# Redesigning a minibinder against a bacterial phosphatase-domain protein

The target was a tyrosine specific protein phosphatases domain-containing protein from Alphaproteobacteria.

Target sequence: MKPSIYPVVADHPGQLFIMPKPSGEWLQEDMQHYRSLGVDMIISMLETTEANELSLHNENDVCTDNSMKFLNFPITDRGLPDKNEFKELVCIVQSCLTNGEGIAVHCRAGIGRSGMLVCCALAGFIGSASDAIEVVSQARGVTVPDTQEQRMFIESIVQELMT

Starting minibinder sequence: VSEEVKKLAREFQRELQKVPGPFKLRLEAQDILAKVMKGEGDPEEQAKQLEKIVEEIRKKGSKIDVKALKKLMKAMKKEA

Computed backbone of the complex, before any changes:
């Protein structure tokens, strides 16, 4: 069974994806699938204890086995990250996309925490936080992100990066 | 490249994930480690590059455990 992964299309050379967590049981197969779609790096927003509970403690090793880079940026479920660290991560994702790299971002469901990063990164190419949120929501098939606080955070980050 | 080098490169990669920011340096290290695990490039030059990256990470205030790097560098030199 192929894992869910949702391409988010905008005017950039690299591919951007939002997705739910990979299967812990089928992790090798899921990673092979992501790589076959052109994913070069996976970013997990899961907390360490959360990843362990989901059988994803070895996600980094399996990414490596499949020629993908891995970053973990843990955010509490339905929570917000530190602004300065998050802006750095947004800029890294945007740079990777400009360089033609494929990036897949996940949390548990691929909506809230992942939505914040994907929307912020995409907004740099679209020029609007609200338009980025709409594009990502349409790609994911549900409203992104999970909470109004997370939406306001996206808007705040995008405003600060545009200035 | 030996299984020992691959194992130690993965151990060091896990240590990199424990470090908050500076993401650019951590990604540069992962690029080098990918080549090391494939047996591509010059092990001596790669070891110097990794050591410099760790030094820069520590200069930015991040606490990174260097034991994994030292073990990896020792194993890489044996591959010569």
């Amino acid at each position: 069974m192929k894992p869910s992964i949702y391409p988010v299309v905008a005017d950039h050379p690299g591919q951007l994806f939002i997705m739910p967590k990979p299967s812990g049981e089928w992790l090798q197969e899921d990673m092979q699938h992501y790589r076959s779609l052109g994913v070069d790096m996976i970013i997990s927003m899961l907390e360490t204890t959360e990843a362990n509970e989901l059988s994803l403690h070895n996600e980094n090793d399996v990414c490596t086995d499949n020629s993908m880079k891995f970053l973990n940026f843990p955010i509490t479920d339905r929570g917000l990250p530190d602004k300065n660290e998050f802006k750095e991560l947004v800029c890294i994702v945007q740079s990777c996309l400009t360089n033609g790299e494929g990036i897949a971002v996940h949390c548990r469901a691929g909506i809230g925490r992942s939505g914040m990063l994907v929307c912020c990164a995409l907004a740099g190419f679209i020029g609007s936080a609200s338009d980025a949120i709409e594009v990502v929501s349409q790609a994911r098939g549900v409203t992104v992100p999970d909470t109004q606080e997370q939406r306001m955070f996206i808007e705040s980050i995008v405003q600060e990066l545009m200035t | 490249v030996s299984e020992e080098v691959k194992k130690l490169a993965r151990e060091f990669q896990r240590e990199l994930q424990k470090v908050p920011g500076p993401f650019k340096l951590r990604l540069e290290a992962q690029d080098i480690l990918a080549k090391v695990m494939k047996g591509e490039g010059d092990p001596e030059e790669q070891a110097k590059q990794l050591e410099k990256i760790v030094e820069e990470i520590r200069k930015k205030g991040s606490k990174i455990d260097v034991k994994a790097l030292k073990k990896l560098m020792k194993a890489m030199k044996k591959e010569a």

All structures described here, and all gains and losses in binding, were computed rather than measured.

## 1. Q13S and Q17W

On binder helix 1, Q13 hydrogen-bonded to target T64, while Q17 lay against target F70 and bonded to the backbone of F70 and N72. As a variant of the starting design, this candidate was predicted to be a far weaker binder. It found no reliable placement on the target. Serine may have been too short and tryptophan too bulky to replace the glutamines. Neither swap was kept.

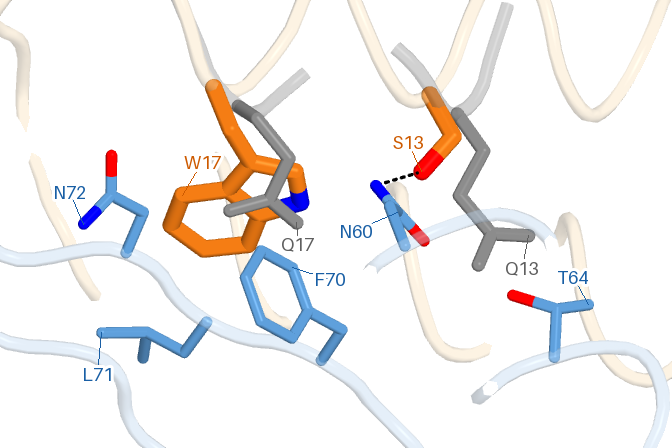
Q17W and Q13S near target N60, T64, F70, L71 and N72, with old side chains gray, new ones orange and target residues blue. In every panel, a dashed line is a polar contact in that particular model; the text follows the consensus of the predictions, so the two can differ.

## 2. Q17L, F23V and K24L

Binder Q17 bonded to the target backbone. On helix 2, F23 nestled among target L71, F73, E88 and I92, and K24 grazed the last two. Introduced together, these swaps compromised the predicted affinity and were dropped. All the new side chains touched the target, but the hydrogen bonds from positions 17 and 23 disappeared, and L24's packing against target E88 and I92 apparently could not compensate.

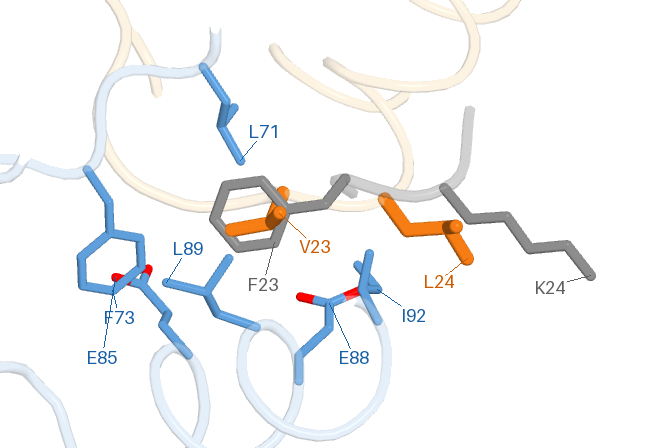
F23V and K24L beside target L71, F73, E88 and I92.

## 3. R10K, R26Q and V66T

Binder R10, on helix 1, formed a salt bridge with target D65. R26, on helix 2, skimmed target L71 and N72, and loop residue V66 had no lasting target contact. Once the swaps were introduced, the modelled interaction strengthened, making this the best design so far. K10 kept the bridge, Q26 settled against target L71, and T66 stayed unengaged. The closer fit at 26 may have helped, though no swap was tested alone. All three were carried forward.

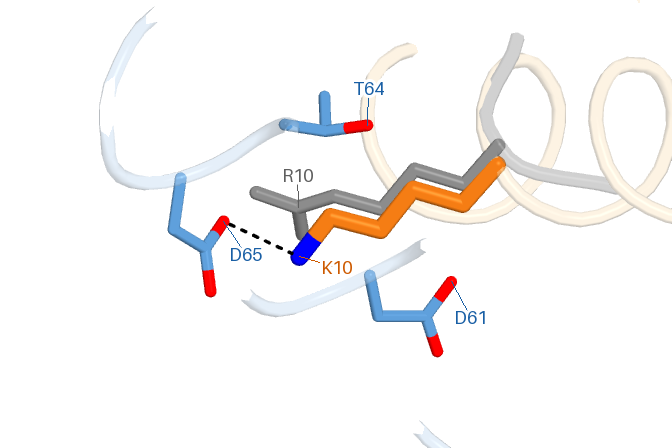
R10K beside target D61, T64 and D65.

## 4. K24R and Q30E

On binder helix 2, K24 now rested on target I92, while Q30 lay along target K69 and hydrogen-bonded to the F70 backbone. With these swaps, predicted binding went down sharply, and no dependable pose emerged. Glutamate resembles glutamine in shape but lacks its hydrogen-bond donor, which might matter beside a strand backbone. A cost from K24R could not be excluded.

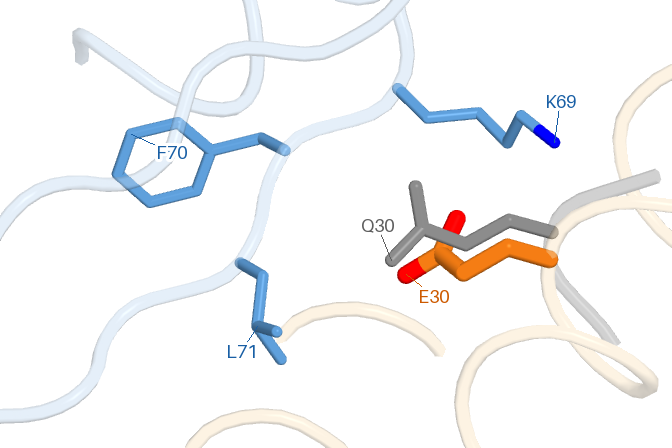
Q30E beside target K69, F70 and L71.

## 5. K10Y and Q30E

Binder K10 paired with target D65, and Q30 bonded to the target's F70 backbone. Relative to the best design so far, this candidate was a much weaker binder in the prediction, with an uncertain position on the target. Q30E had now accompanied two large losses, which cast suspicion on it, although tyrosine also removed the charge needed for the salt bridge.

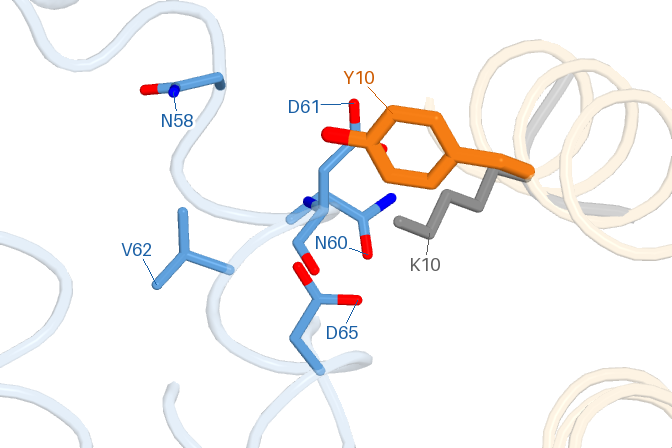
K10Y, laid onto the earlier design's pose, near target N60, D61 and D65.

## 6. K24E and Q30K

Binder K24 touched target I92, and Q30 met target K69 and F70. Introduced into the binder, the pair severely compromised the computed affinity. The complex could not be modelled with confidence. Charge repulsion was one possible cause, since the old pose would put the new lysine near target K69 and the new glutamate near target E88.

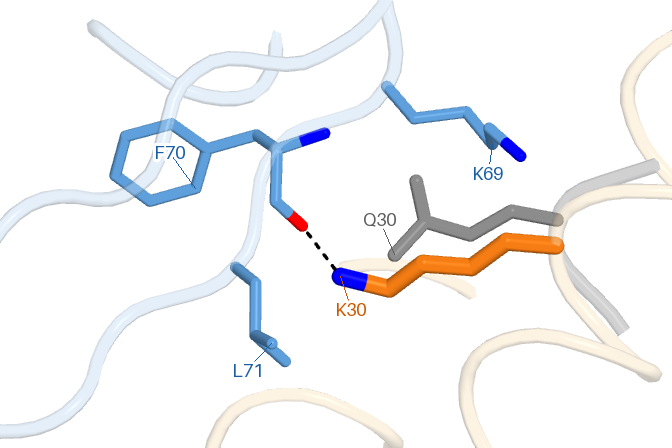
Q30K beside target K69, F70 and L71.

## 7. F23L and Q30F

Binder F23 covered a hydrophobic patch of target L71, F73, L89 and I92, while Q30 held the target's F70 backbone. Once both were replaced, the predicted interaction weakened greatly. L23 no longer reached target L71, and F30 only brushed the strand, without a hydrogen bond. Binder Q13 also lost its bond to target T64, suggesting a disturbance that spread to helix 1.

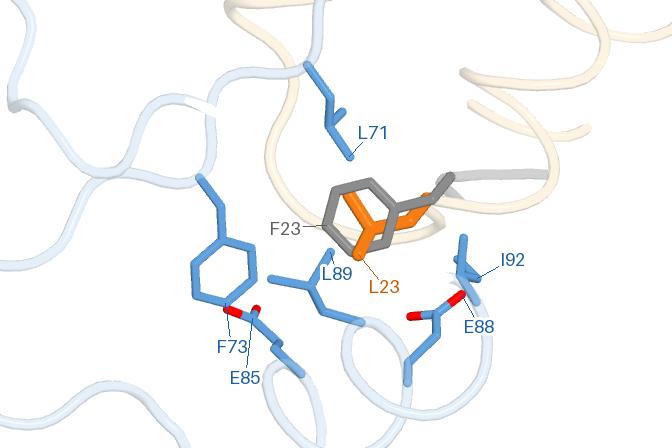
F23L among target L71, F73, E88, L89 and I92.

## 8. Q17K and F23L

In the best design so far, binder Q17 hydrogen-bonded to target N60 and lay against F70 and N72, while F23 occupied the hydrophobic patch. With these swaps, expected binding went down. K17 lost the hydrogen bond, and L23 again missed target L71, perhaps because leucine spans less surface than a ring. The drop was smaller than in candidate 7, hinting that Q30F had cost more than Q17K.

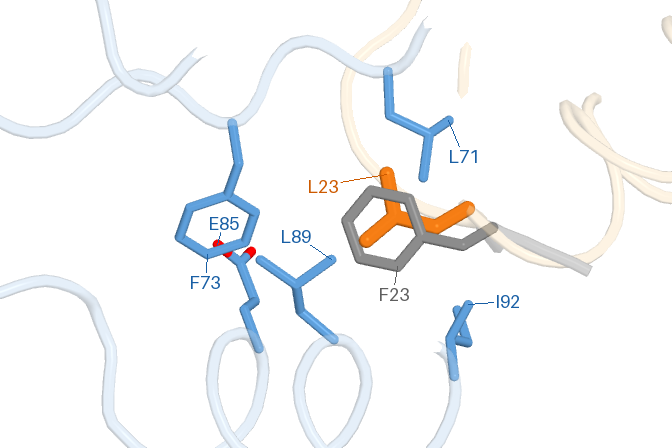
F23L among target L71, F73, E85, L89 and I92.

## 9. K10N, F23M and M37A

Binder K10 bridged to target D65, F23 sat on the patch, and M37, on helix 2, leaned on target T64. This candidate was predicted to bind more weakly than the best design so far. M23 preserved the patch contacts, but N10 made no salt bridge and A37 fell short of the target. Those two shortened side chains offered the most visible explanation.

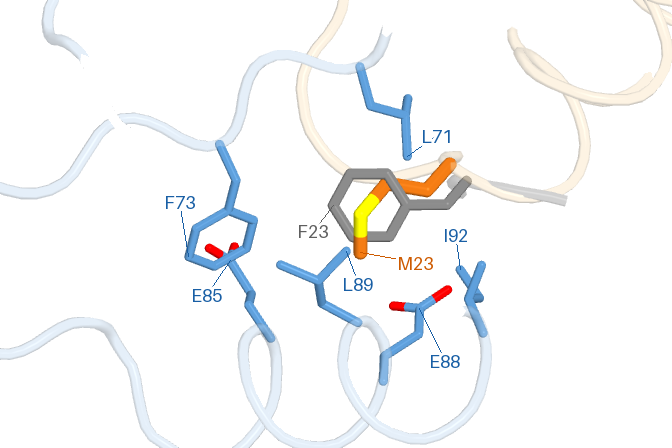
F23M among target L71, F73, E88, L89 and I92.

## 10. K10D and D31Q

Both binder residues formed salt bridges, K10 with target D65 and D31, on helix 2, with target K69. Together, the swaps left the predicted affinity badly compromised, with no trustworthy pose. The likely reason was electrostatic: D10 would face the target's acidic D61 and D65, and neutral Q31 could not offset the charge of K69.

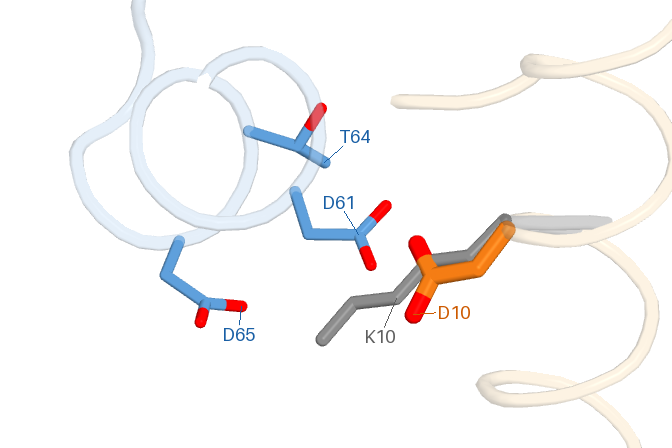
K10D, laid onto the earlier design's pose, near target D61, T64 and D65.

## 11. L27F and M37V

On binder helix 2, L27 fitted against target M41, K69 and L71, and M37 touched target T64. Once these swaps were made, the modelled interaction weakened drastically, and the binder had no well-defined placement. Phenylalanine may have crowded the space that leucine filled, while valine has less reach than methionine and suits helices less well.

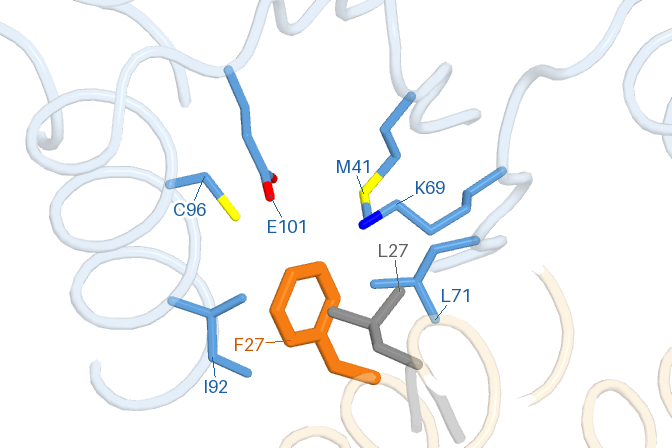
L27F near target M41, K69, L71 and I92.

## 12. K10Q, F23E and Q30V

Binder K10 paired with target D65, F23 covered the patch, and Q30 bonded to the target's F70 backbone. With all three swapped, computed binding went down. E23 lost target L71, L89 and I92, and V30 kept target K69 but not the backbone bond. However, Q10 hydrogen-bonded to target D61, T64 and D65, and binder K6 took over the salt bridge. These replacements may explain why the loss was milder than in other candidates that altered Q30.

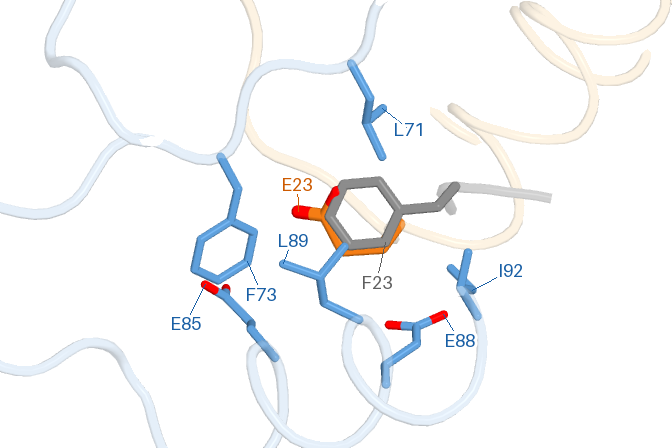
F23E among target L71, F73, E88, L89 and I92.

## 13. Q13R and Q30L

Binder Q13 hydrogen-bonded to target N60 and T64, and Q30 to the target's F70 backbone. Compared with the best design so far, this was a far weaker predicted binder. R13 kept its predecessor's bonds and added a salt bridge to target D61, but L30 hardly met the strand, and binder F23, Q26 and L27 each lost some packing. Loosening along helix 2 probably outweighed the new bridge.

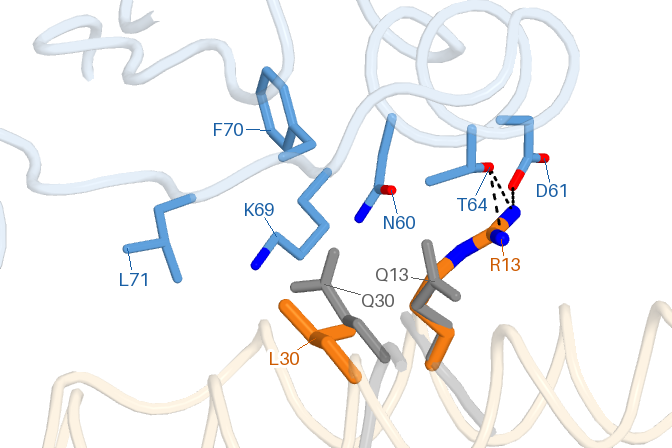
Q13R and Q30L with target N60, D61, T64, K69, F70 and L71.

## 14. Q26R, M37K and Q49E

Binder Q26 rested on target L71 and M37 on target T64, while Q49, on helix 3, had no consistent target contact. Introduced together, the swaps reduced the expected affinity. R26 and K37 made only glancing contacts, and binder Q13 lost its hydrogen bond to target T64. Restoring arginine undid part of candidate 3, so the result fitted a preference for glutamine at 26 without establishing it.

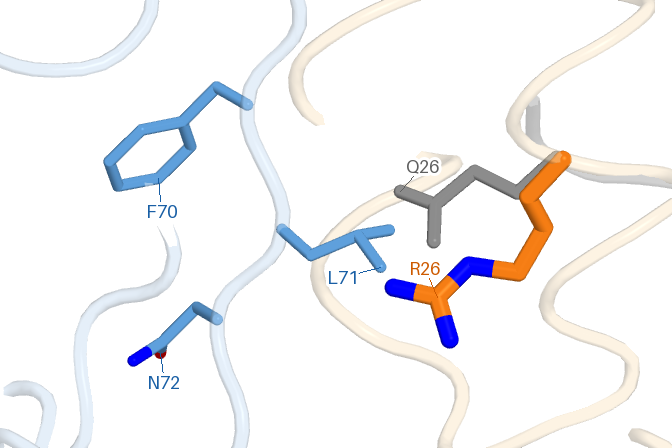
Q26R beside target F70, L71 and N72.

## 15. P22Q and F23Y

Binder P22 lay in a loop without a steady target partner, next to F23 on the hydrophobic patch. Once both were swapped, the predicted interaction strengthened, and this became the best design so far. Y23 touched target L71 and F73 but no longer L89 or I92, and Q22 made no lasting contact. The contacts did not explain the gain, though removing proline might have relaxed the loop.

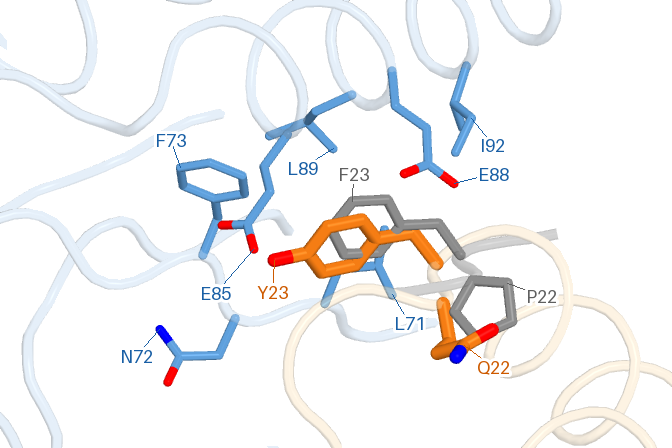
F23Y and P22Q near target L71, F73, L89 and I92.

## 16. R14K, L27I and Q30M

Binder R14, on helix 1, formed a salt bridge with target D61. L27 met target M41, K69 and L71, and Q30 bonded to the target's F70 backbone. With these swaps, modelled binding fell steeply. K14 kept the bridge, but I27 traded leucine's partners for target I92, and M30 lay against the strand without a hydrogen bond. Similar size was apparently no substitute for shape at 27 or an amide at 30.

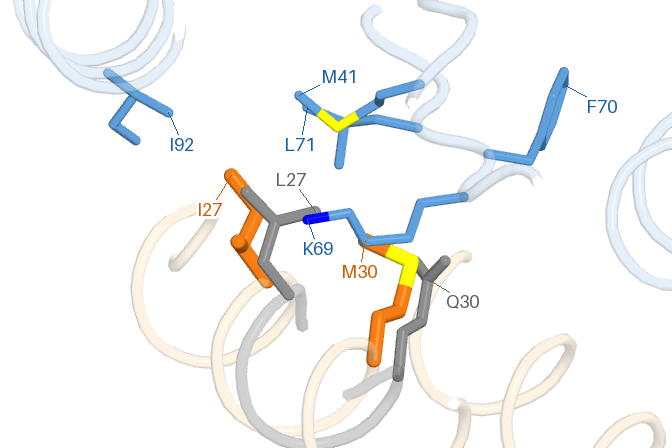
L27I and Q30M with target M41, K69, F70, L71 and I92.

## 17. K10H, Q13T and R14H

Binder K10 and R14 bridged to target D65 and D61 respectively, and Q13 bonded to target N60 and T64. As a variant of the best design so far, this candidate was predicted to bind far more weakly. The histidines made hydrogen bonds in place of the salt bridges, and T13 scarcely reached target N60. Histidine is mostly uncharged at neutral pH, so lost charge and shorter reach probably both contributed.

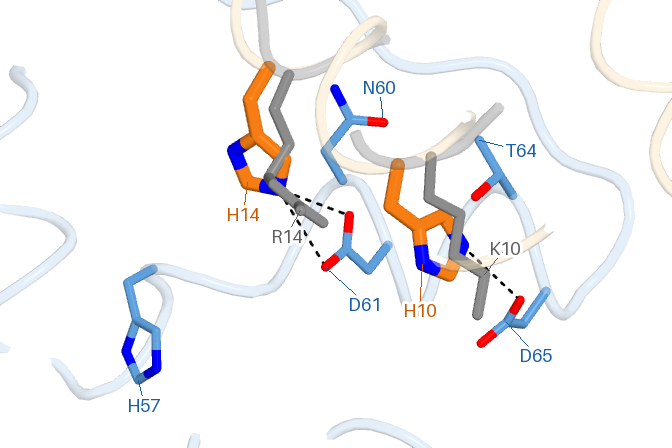
K10H and R14H near target N60, D61, T64 and D65.

## 18. Y23F and S62I

Binder Y23 lay on target L71 and F73, while loop residue S62 had no stable target contact. Introduced into the binder, these swaps improved the predicted affinity, and both were kept. F23 additionally reached target E88, L89 and I92, plausibly fitting better without the hydroxyl, and I62 stayed unengaged. Because position 23 had returned to phenylalanine, the net gain over candidate 3 belonged to P22Q and S62I jointly, for reasons the contacts did not reveal.

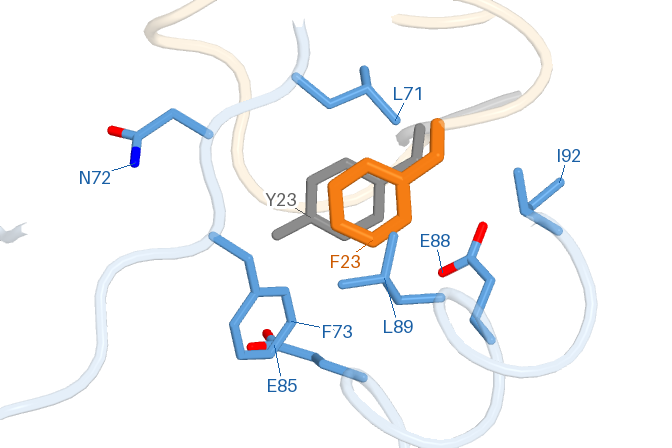
Y23F among target L71, F73, E88, L89 and I92.

## What the predictions favored

Candidate 18 was the best design overall, with far stronger predicted binding than the start. It carried R10K, P22Q, R26Q, S62I and V66T.

Final sequence: VSEEVKKLAKEFQRELQKVPGQFKLQLEAQDILAKVMKGEGDPEEQAKQLEKIVEEIRKKGIKIDTKALKKLMKAMKKEA

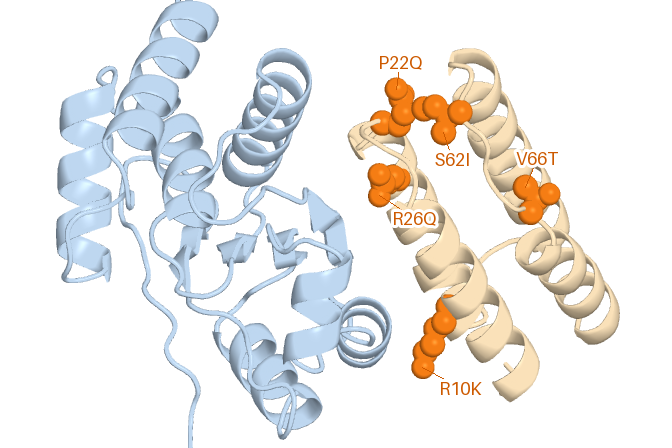
The final complex, with the target pale blue, the binder pale orange and side chains that differ from the start as orange spheres.

Since swaps always came in groups, preferences at individual positions remained inferences. On binder helix 1, the predictions favored positive charges at 10 and 14, facing target D65 and D61. They also favored glutamines at 13 and 17, both long enough to hydrogen-bond to target N60, with Q13 also reaching T64.

On helix 2, they favored an aromatic ring at 23, where phenylalanine covered target L71, F73, L89 and I92, and leucine at 27, against target M41, K69 and L71. The most consistent signal was glutamine at 30, bonded to the target's F70 backbone: every candidate that replaced it fared worse. Around these positions, binder K24, Q26 and M37 supplied packing against target I92, L71 and T64 respectively, and acidic D31 paired with target K69.

The predictions disfavored candidates that neutralized or reversed the salt-bridging charges, removed the ring at 23, reshaped 27, shortened 37 or exchanged hydrogen-bonding glutamines for hydrophobic side chains. They favored preserving this interface chemistry while making changes at its margins and in the loops.